Interviewer: The target is a nucleotidyl transferase from Actinomycetota, possibly just one domain of it: MVEREPTDVFDPFAVLTTLARERVSHVVIGGFARVLQGTAEVTRGLDLTPSLHPTNVSNLVRALDHLDATTSDGQALSPDLFEREPFLVLSTSAGELKIVSGPEGTRGYDDLRRHAAAEFLGPGLRVQVASPGDLARMLGALSREGDLEPLVRLRRLMELERQMTRGRGISMER

The starting design is a 68-residue minibinder: SLEGLSPPERLWVLWERKDAAIEADYKRRLRALIAKNGGSPNHYDMFAELYGSYKDKKIAAVENYLAQ

A model of the two together, with the target as the first chain:
């Protein structure tokens, strides 16, 4: 058994379980989402895009309190913070968490949710994960060095999805 | 049951069965991983390996179907 060092804590399941308990609507994006789509990336944080409906923001604040979430500059986790800050980095008891209300290249939660698919991560834990297409869109908009390999993988997944849709449509017509 | 299906429909059903079997095996292995680790899959490296293998099998099953 390999013990995890305190500074290297990354337990996305603790975060996602807390969000599920508090009924927080969100879409998993970023590196962890890409791993869930099958890339061979190493990720050290969880990125998600929440719904900004007032009830959901209330639920989110409660969930973040359970996780002992803090900003680097000590800002209060009030509901209006998530509207003011389209990209917010939090330290939590379970590792780094980024709340990305306005992901580059998207129109936010409703845009991402339209193509998201549920992934089973444990009993009582199914999470919405951004589609390969939306993940590729977000990576392209960020224009970061080193993003080419994940983009190639994501574009291949997009092509397989298209081929399956065409194949299924043709099969159903016969 | 494959009875009465056209050849394309049979291929689709066989793919669905393979896909479901891959998913069932993943869920079985994930539940075992969670049980081993005190009720949480908080050992990310072990999860990532399990999930990667699962996704590789799912992708291979899709590729096999599309090749037919």
């Amino acid at each position: 058994m390999v013990e995890r060092e305190p500074t290297d804590v990354f337990d996305p399941f603790a975060v996602l379980t807390t969000l599920a308990r508090e009924r927080v609507s969100h879409v998993v994006i970023g590196g962890f989402a890409r791993v869930l789509q099958g890339t061979a990336e190493v990720t050290r944080g969880l990125d998600l895009t929440p719904s900004l409906h007032p009830t959901n923001v209330s639920n989110l604040v409660r969930a973040l309190d359970h996780l002992d979430a803090t900003t680097s500059d000590g800002q209060a986790l009030s509901p209006d913070l998530f509207e003011r800050e389209p990209f917010l980095v939090l330290s939590t008891s379970a590792g780094e968490l980024k709340i990305v209300s306005g992901p580059e290249g998207t129109r936010g939660y409703d845009d991402l949710r339209r193509h998201a698919a549920a992934e089973f991560l444990g009993p009582g834990l199914r999470v919405q994960v951004a589609s390969p297409g939306d993940l590729a869109r977000m990576l392209g908009a960020l224009s970061r060095e080193g993003d080419l390999e994940p983009l190639v993988r994501l574009r291949r997944l997009m092509e397989l999805e298209r081929q399956m849709t065409r194949g299924r449509g043709i099969s159903m017509e016969r | 049951s494959l009875e009465g299906l056209s050849p394309p429909e049979r291929l689709w059903v066989l793919w669905e069965r393979k896909d479901a079997a891959i998913e069932a095996d993943y869920k079985r292995r994930l539940r075992a991983l969670i049980a081993k680790n005190g009720g949480s899959p908080n050992h990310y490296d072990m999860f990532a390996e399990l999930y990667g293998s699962y996704k590789d099998k799912k992708i291979a099953a899709v590729e096999n179907y599309l090749a037919q």

Where do they meet?

Designer: Two binder helices lie across a hydrophobic patch that includes the target's Phe13, Phe32, Leu36, Phe120 and Leu121, and reach a target helix carrying Arg156, Leu160 and Met164. Every structure here is a model, and every effect on binding is computed from those models rather than measured. Changes are always in the binder, and each mutant is built on and compared with the incumbent, the best design so far.

Interviewer: Take Tyr51Phe. The tyrosine rests on the target's Leu36 and hydrogen-bonds to its backbone and to Glu119.

Designer: Predicted affinity is higher, and this becomes the incumbent. Phenylalanine gives up both hydrogen bonds but stays against Leu36. The ring seems to be what counts, perhaps because those bonds do not repay the cost of taking a hydroxyl out of water.

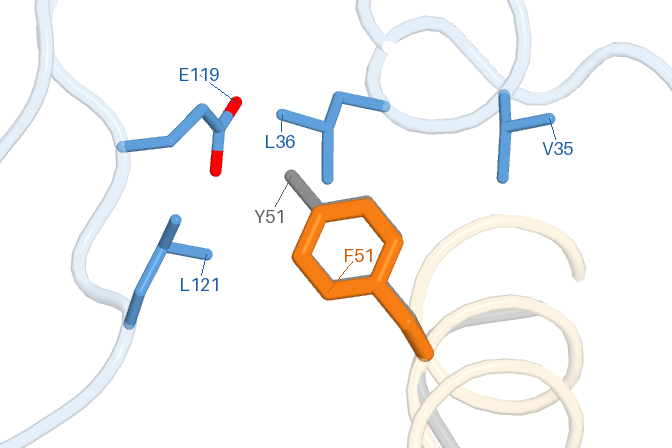
Tyr51Phe, with the old side chain gray, the new one orange, and the target's Val35, Leu36, Glu119 and Leu121 blue. Each close-up shows one of several predicted models, with close polar atoms joined by dashes; the text counts only contacts that most of the models share.

Interviewer: What about Trp12Phe? The tryptophan lies against the target's Met164 and Arg168.

Designer: The prediction is about level, so the incumbent stays. Phenylalanine touches the target's Met164 and Ser171, and the smaller ring apparently serves just as well.

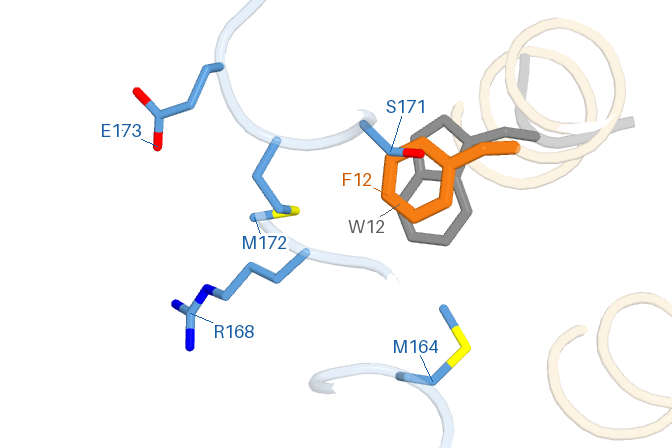
Trp12Phe near the target's Met164, Arg168 and Ser171.

Interviewer: And Trp15Met+Asp45Glu? Trp15 contacts the target's Met164, while Asp45 has no lasting partner.

Designer: This mutant is far less likely to bind, by the model, and finds no reliable placement on the target. I suspect the loss of the broad ring over Met164, but the two changes cannot be separated.

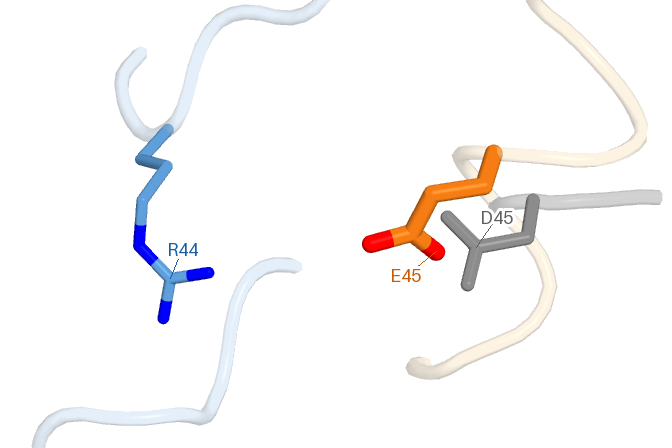
Asp45Glu, shown with the target's Arg44.

Interviewer: In Phe47Met+Leu66Asp, the phenylalanine starts among the target's Phe13, Leu36 and Leu121, and the leucine against Gln163 and Met164.

Designer: Predicted affinity is much lower, with no trustworthy bound arrangement. Either change could be responsible: one swaps a rigid ring for a flexible chain, and the other brings a charge to a nonpolar contact.

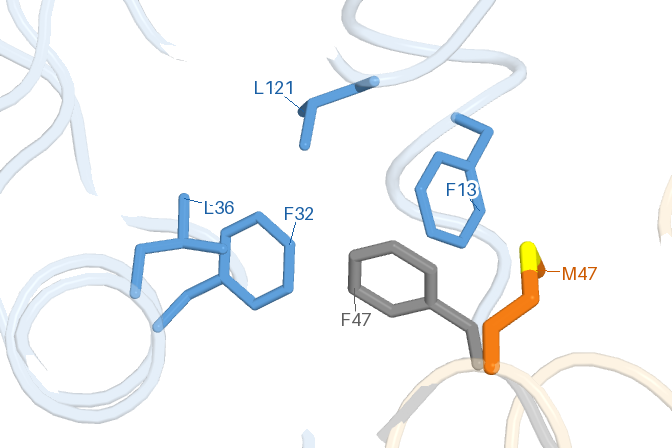
Phe47Met overlaid on the earlier design's pose, with the target's Phe13, Phe32, Leu36 and Leu121.

Interviewer: How does Tyr65Glu fare? The tyrosine sits on the target's Met164.

Designer: It comes out far behind in the prediction. Glutamate makes no persistent contact. Elsewhere, the binder's Tyr44 loses the target's Pro12, and its Lys55 picks up the target's Gln37. Since this is a single change, position 65 clearly matters in the model, probably because a ring covers methionine as a charged group cannot.

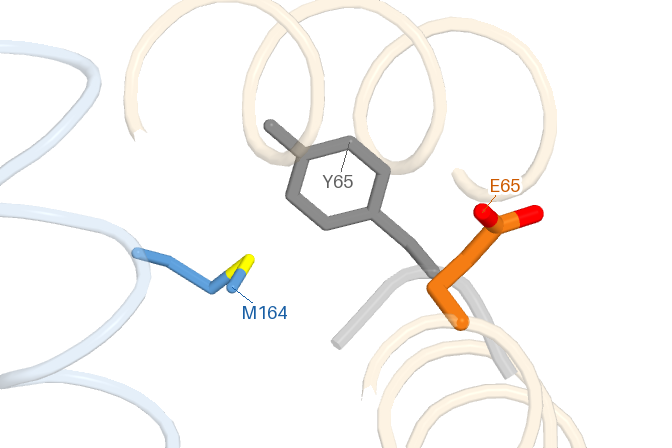
Tyr65Glu beside the target's Met164.

Interviewer: Consider Trp12Phe+Val13Leu. Trp12 meets the target's Met164 and Arg168, and Val13 has no regular contact.

Designer: Predicted affinity is essentially unchanged, and neither change is kept. Phe12 leans on the target's Arg168, while Leu13 remains unengaged, which may explain why it adds nothing. The binder's Lys55 gains the target's Gln37, and its Val62 loses the target's Leu160.

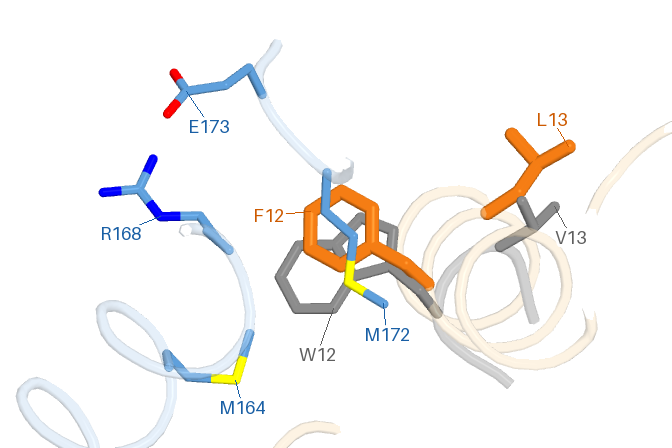
Trp12Phe+Val13Leu, with the target's Met164, Arg168, Met172 and Glu173.

Interviewer: What of Tyr44Asn+Tyr65Lys? Tyr44 nestles against the target's Phe10, Pro12 and Phe32, and Tyr65 against Met164.

Designer: The pair is predicted to weaken binding severely, and the model cannot place the binder with confidence. Both aromatic contacts give way to polar side chains. Losing Tyr65 is already costly with glutamate, so this says little about Asn44 itself.

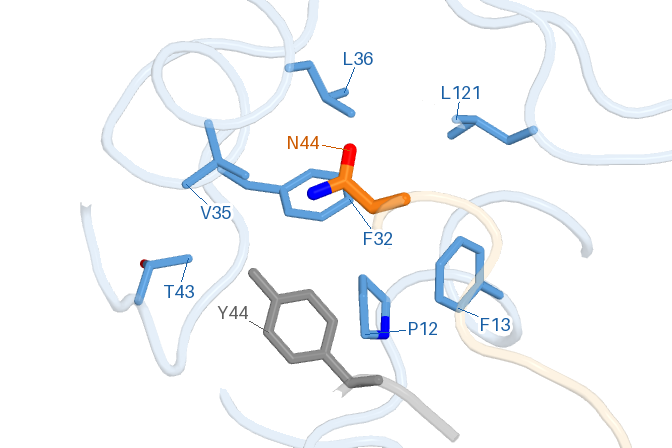
Tyr44Asn superimposed on the earlier pose, with target residues including Pro12, Phe13 and Phe32.

Interviewer: Then Tyr44Met+Glu63Arg. Tyr44 has those same neighbors, and Glu63 forms a salt bridge with the target's Arg156 while touching Leu160.

Designer: It falls far behind in the prediction, without a dependable pose. An arginine facing Arg156 would turn attraction into repulsion, and methionine may fit the aromatic cluster poorly. Their shares are unknown.

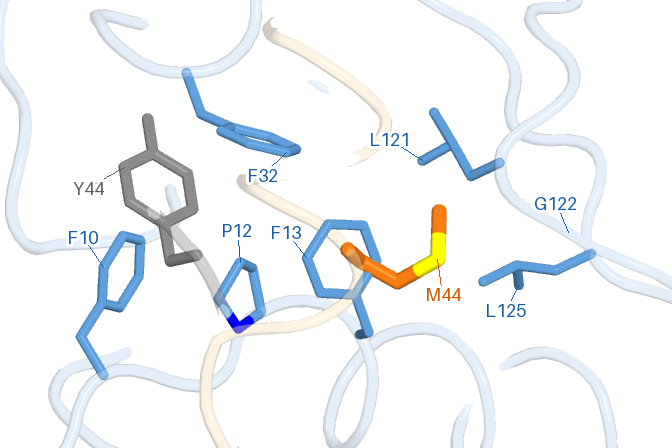
Tyr44Met on the earlier pose, near the target's Phe10, Pro12, Phe13 and Phe32.

Interviewer: How about Trp12Phe+Ala48Leu? Trp12 is on the target's Met164 and Arg168, and Ala48 makes no consistent contact.

Designer: Together they are predicted to strengthen binding, and both enter the incumbent. Phe12 only brushes the target's Met164 and Met172, and Leu48 grazes Val35. Trp12Phe alone is neutral, which points to the leucine or the combination, but such faint contacts do not explain the gain.

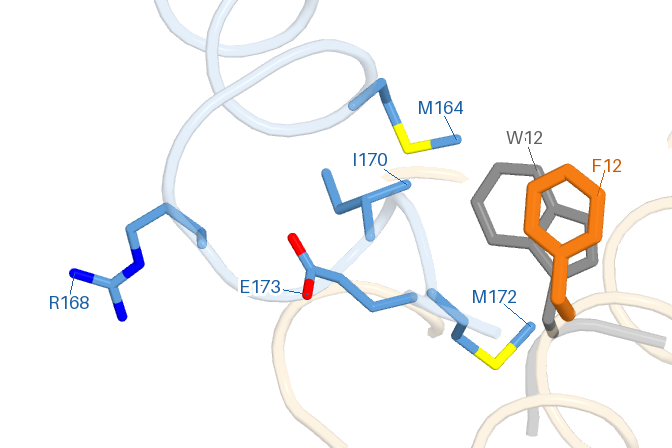
Trp12Phe, with the target's Met164, Arg168 and Met172.

Interviewer: Glu63Lys+Leu66Val alters the partner of the target's Arg156 and Leu160, along with the leucine on Gln163 and Met164.

Designer: The model makes binding much less likely and offers no convincing complex. Lysine would put a positive charge by Arg156, and the shorter valine may fail to reach Met164.

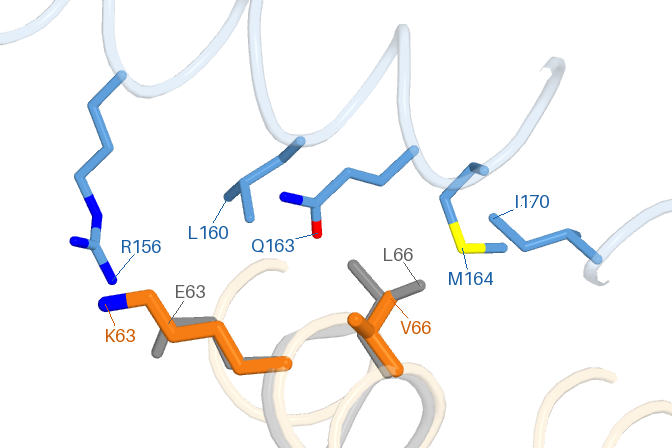
Glu63Lys+Leu66Val laid onto the earlier pose, with the target's Arg156, Leu160, Gln163 and Met164.

Interviewer: And Tyr26Ile+Phe47Tyr? Tyr26 lies on the target's Phe120 and hydrogen-bonds to its backbone. Phe47 contacts Phe13, Leu36 and Leu121.

Designer: These are predicted to destabilize the complex greatly, leaving its geometry uncertain. Isoleucine cannot make that side-chain hydrogen bond, while Tyr47 would push a hydroxyl into oily surroundings. Either might suffice.

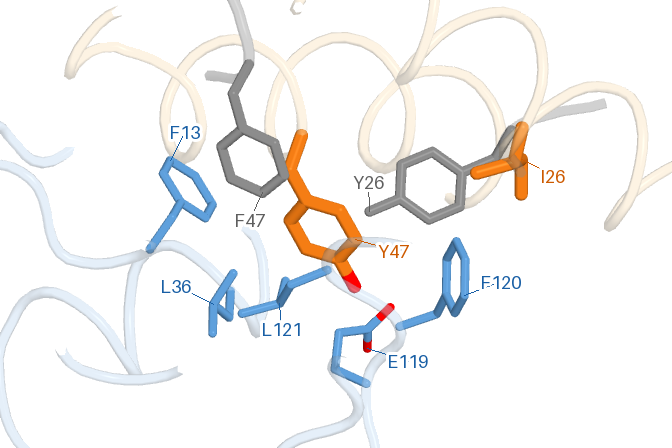
Tyr26Ile+Phe47Tyr on the earlier pose, with the target's Phe13, Leu36, Phe120 and Leu121.

Interviewer: Tyr26Glu+Glu63Lys replaces the tyrosine bonded to the target's Phe120 and the glutamate paired with Arg156. What happens?

Designer: Predicted affinity drops steeply, and no clear pose emerges. The mutant plausibly suffers twice, with an acid against a hydrophobic ring and a base against an arginine.

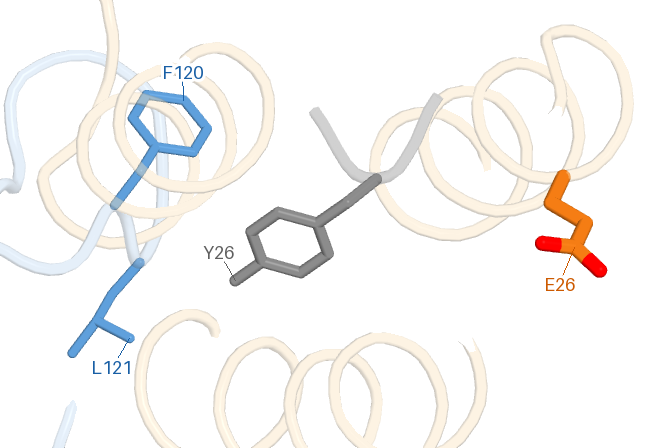
Tyr26Glu overlaid on the earlier pose, by the target's Phe120 and Leu121.

Interviewer: What about Ser6Gly+Tyr26Phe? Ser6 is in a loop with no stable target contact, and Tyr26 both touches and hydrogen-bonds to the target's Phe120.

Designer: The mutant ends up far behind in the prediction, with no secure placement. Phenylalanine keeps the ring, so the missing hydroxyl is the natural suspect, although glycine could also loosen the loop. Compare position 51, where removing a hydroxyl helps: a modelled hydrogen bond does not by itself tell you its worth.

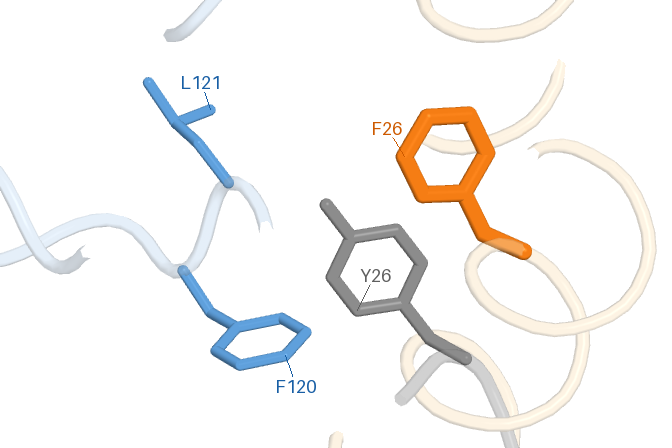
Tyr26Phe beside the target's Phe120 and Leu121.

Interviewer: Take Leu30Phe+Lys55Tyr. Leu30 touches the target's Phe120 and Leu121. Lys55 runs along Gln37 and Gly38 and forms a salt bridge with Glu119.

Designer: It is much less likely to bind, by the model, which settles on no firm arrangement. Tyrosine cannot keep the salt bridge, and phenylalanine may crowd a space that suits leucine.

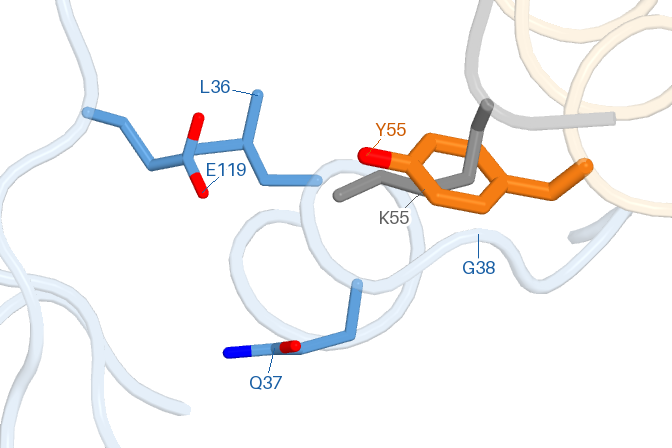
Lys55Tyr, with the target's Leu36, Gln37, Gly38 and Glu119.

Interviewer: And Lys55Glu+Glu63Lys, at the salt bridges to the target's Glu119 and Arg156?

Designer: The exchange is predicted to weaken binding sharply, and the pose becomes unreliable. The binder's net charge is the same, but each site would now face a like charge, suggesting that where the charges sit is what matters.

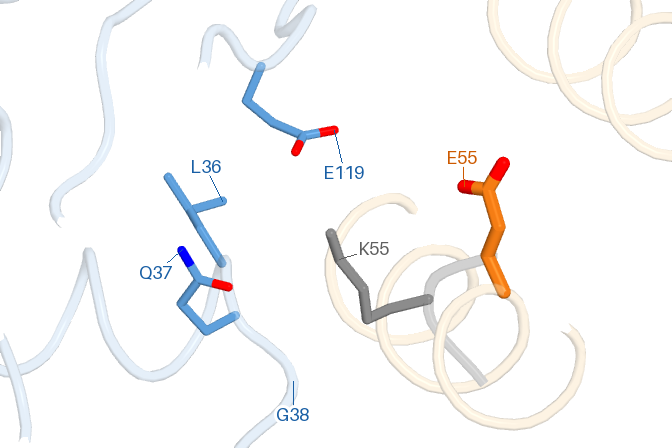
Lys55Glu placed on the earlier pose, near the target's Gln37, Gly38 and Glu119.

Interviewer: In Tyr26Lys+Phe47Ala, the old residues are the tyrosine on the target's Phe120 and the phenylalanine among Phe13, Leu36 and Leu121.

Designer: Predicted affinity is far lower, and no credible complex results. Alanine probably leaves a hollow in the hydrophobic contact, and lysine is a poor substitute for tyrosine's ring and hydroxyl.

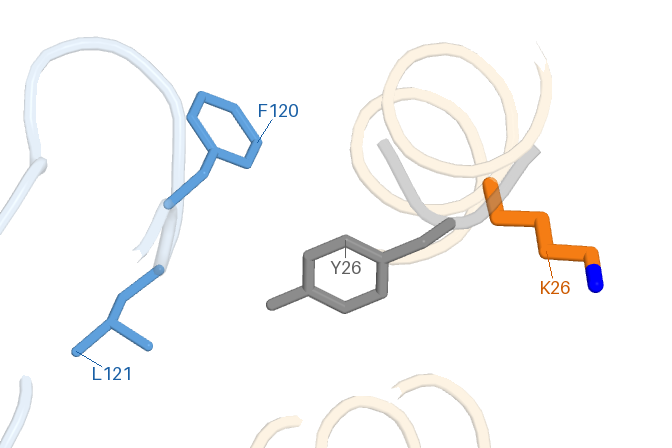
Tyr26Lys superimposed on the earlier pose, with the target's Phe120 and Leu121.

Interviewer: How does His43Tyr+Val62Ile do? His43 rests against the target's Phe13, and Val62 against Met164.

Designer: This mutant comes out ahead in the prediction and becomes the incumbent. Tyr43 stays on Phe13, while Ile62 reaches the target's Leu160 as well as Met164. Both modestly enlarge a side chain at an existing contact, which may improve the fit, but neither can take the credit alone.

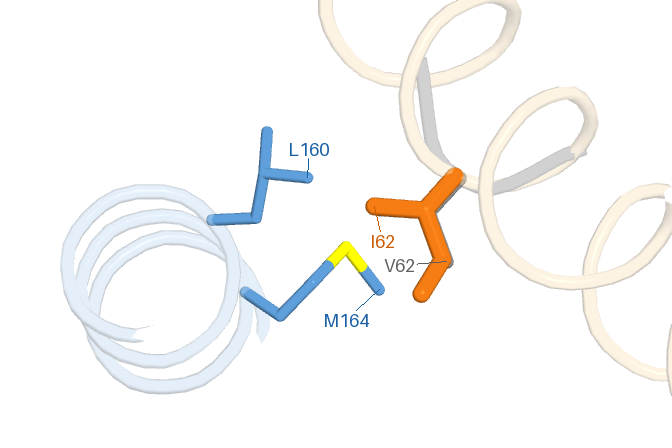
Val62Ile with the target's Leu160 and Met164.

Interviewer: Which design is best overall?

Designer: That one, carrying Trp12Phe+His43Tyr+Ala48Leu+Tyr51Phe+Val62Ile. It is far more likely to bind than the starting design, by the model, and its interface is predicted with confidence.

Its sequence is: SLEGLSPPERLFVLWERKDAAIEADYKRRLRALIAKNGGSPNYYDMFLELFGSYKDKKIAAIENYLAQ

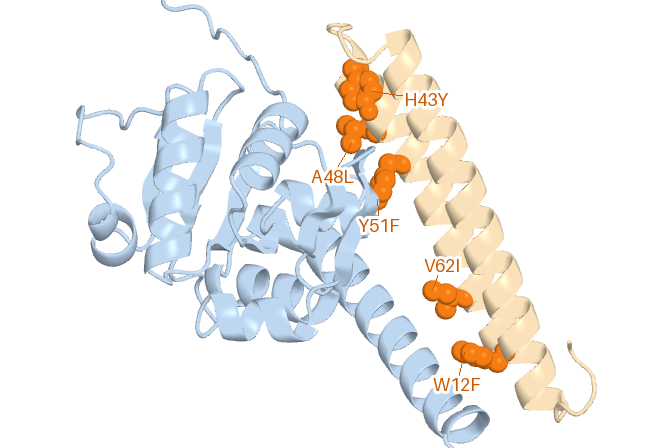
The whole final complex, with the target pale blue, the binder pale orange, and side chains that differ from the start as orange spheres.

Interviewer: So what does this target want from a binder?

Designer: The predictions favor nonpolar cover over two regions. In one, the binder's Tyr43, Tyr44, Phe47 and Phe51 set rings against the patch formed by the target's Phe10, Pro12, Phe13, Phe32 and Leu36, while binder Leu30 meets target Phe120 and Leu121. In the other, the binder's Trp15, Ile62, Tyr65 and Leu66 surround the target's Met164, with binder Ile59 on target Leu157. Binder position 12 accepts either aromatic tried, and Leu48 is retained without a clear interface role.

They also favor keeping three polar links from binder to target: Tyr26 to the Phe120 backbone, Lys55 to Glu119, and Glu63 to Arg156. Avoid reversing those charges, stripping the hydroxyl from Tyr26, or trading hydrophobic contacts for small or charged side chains. Most of those warnings rest on paired changes, so the firmest single-position lessons from the predictions are to prefer phenylalanine over tyrosine at 51, and tyrosine over glutamate at 65.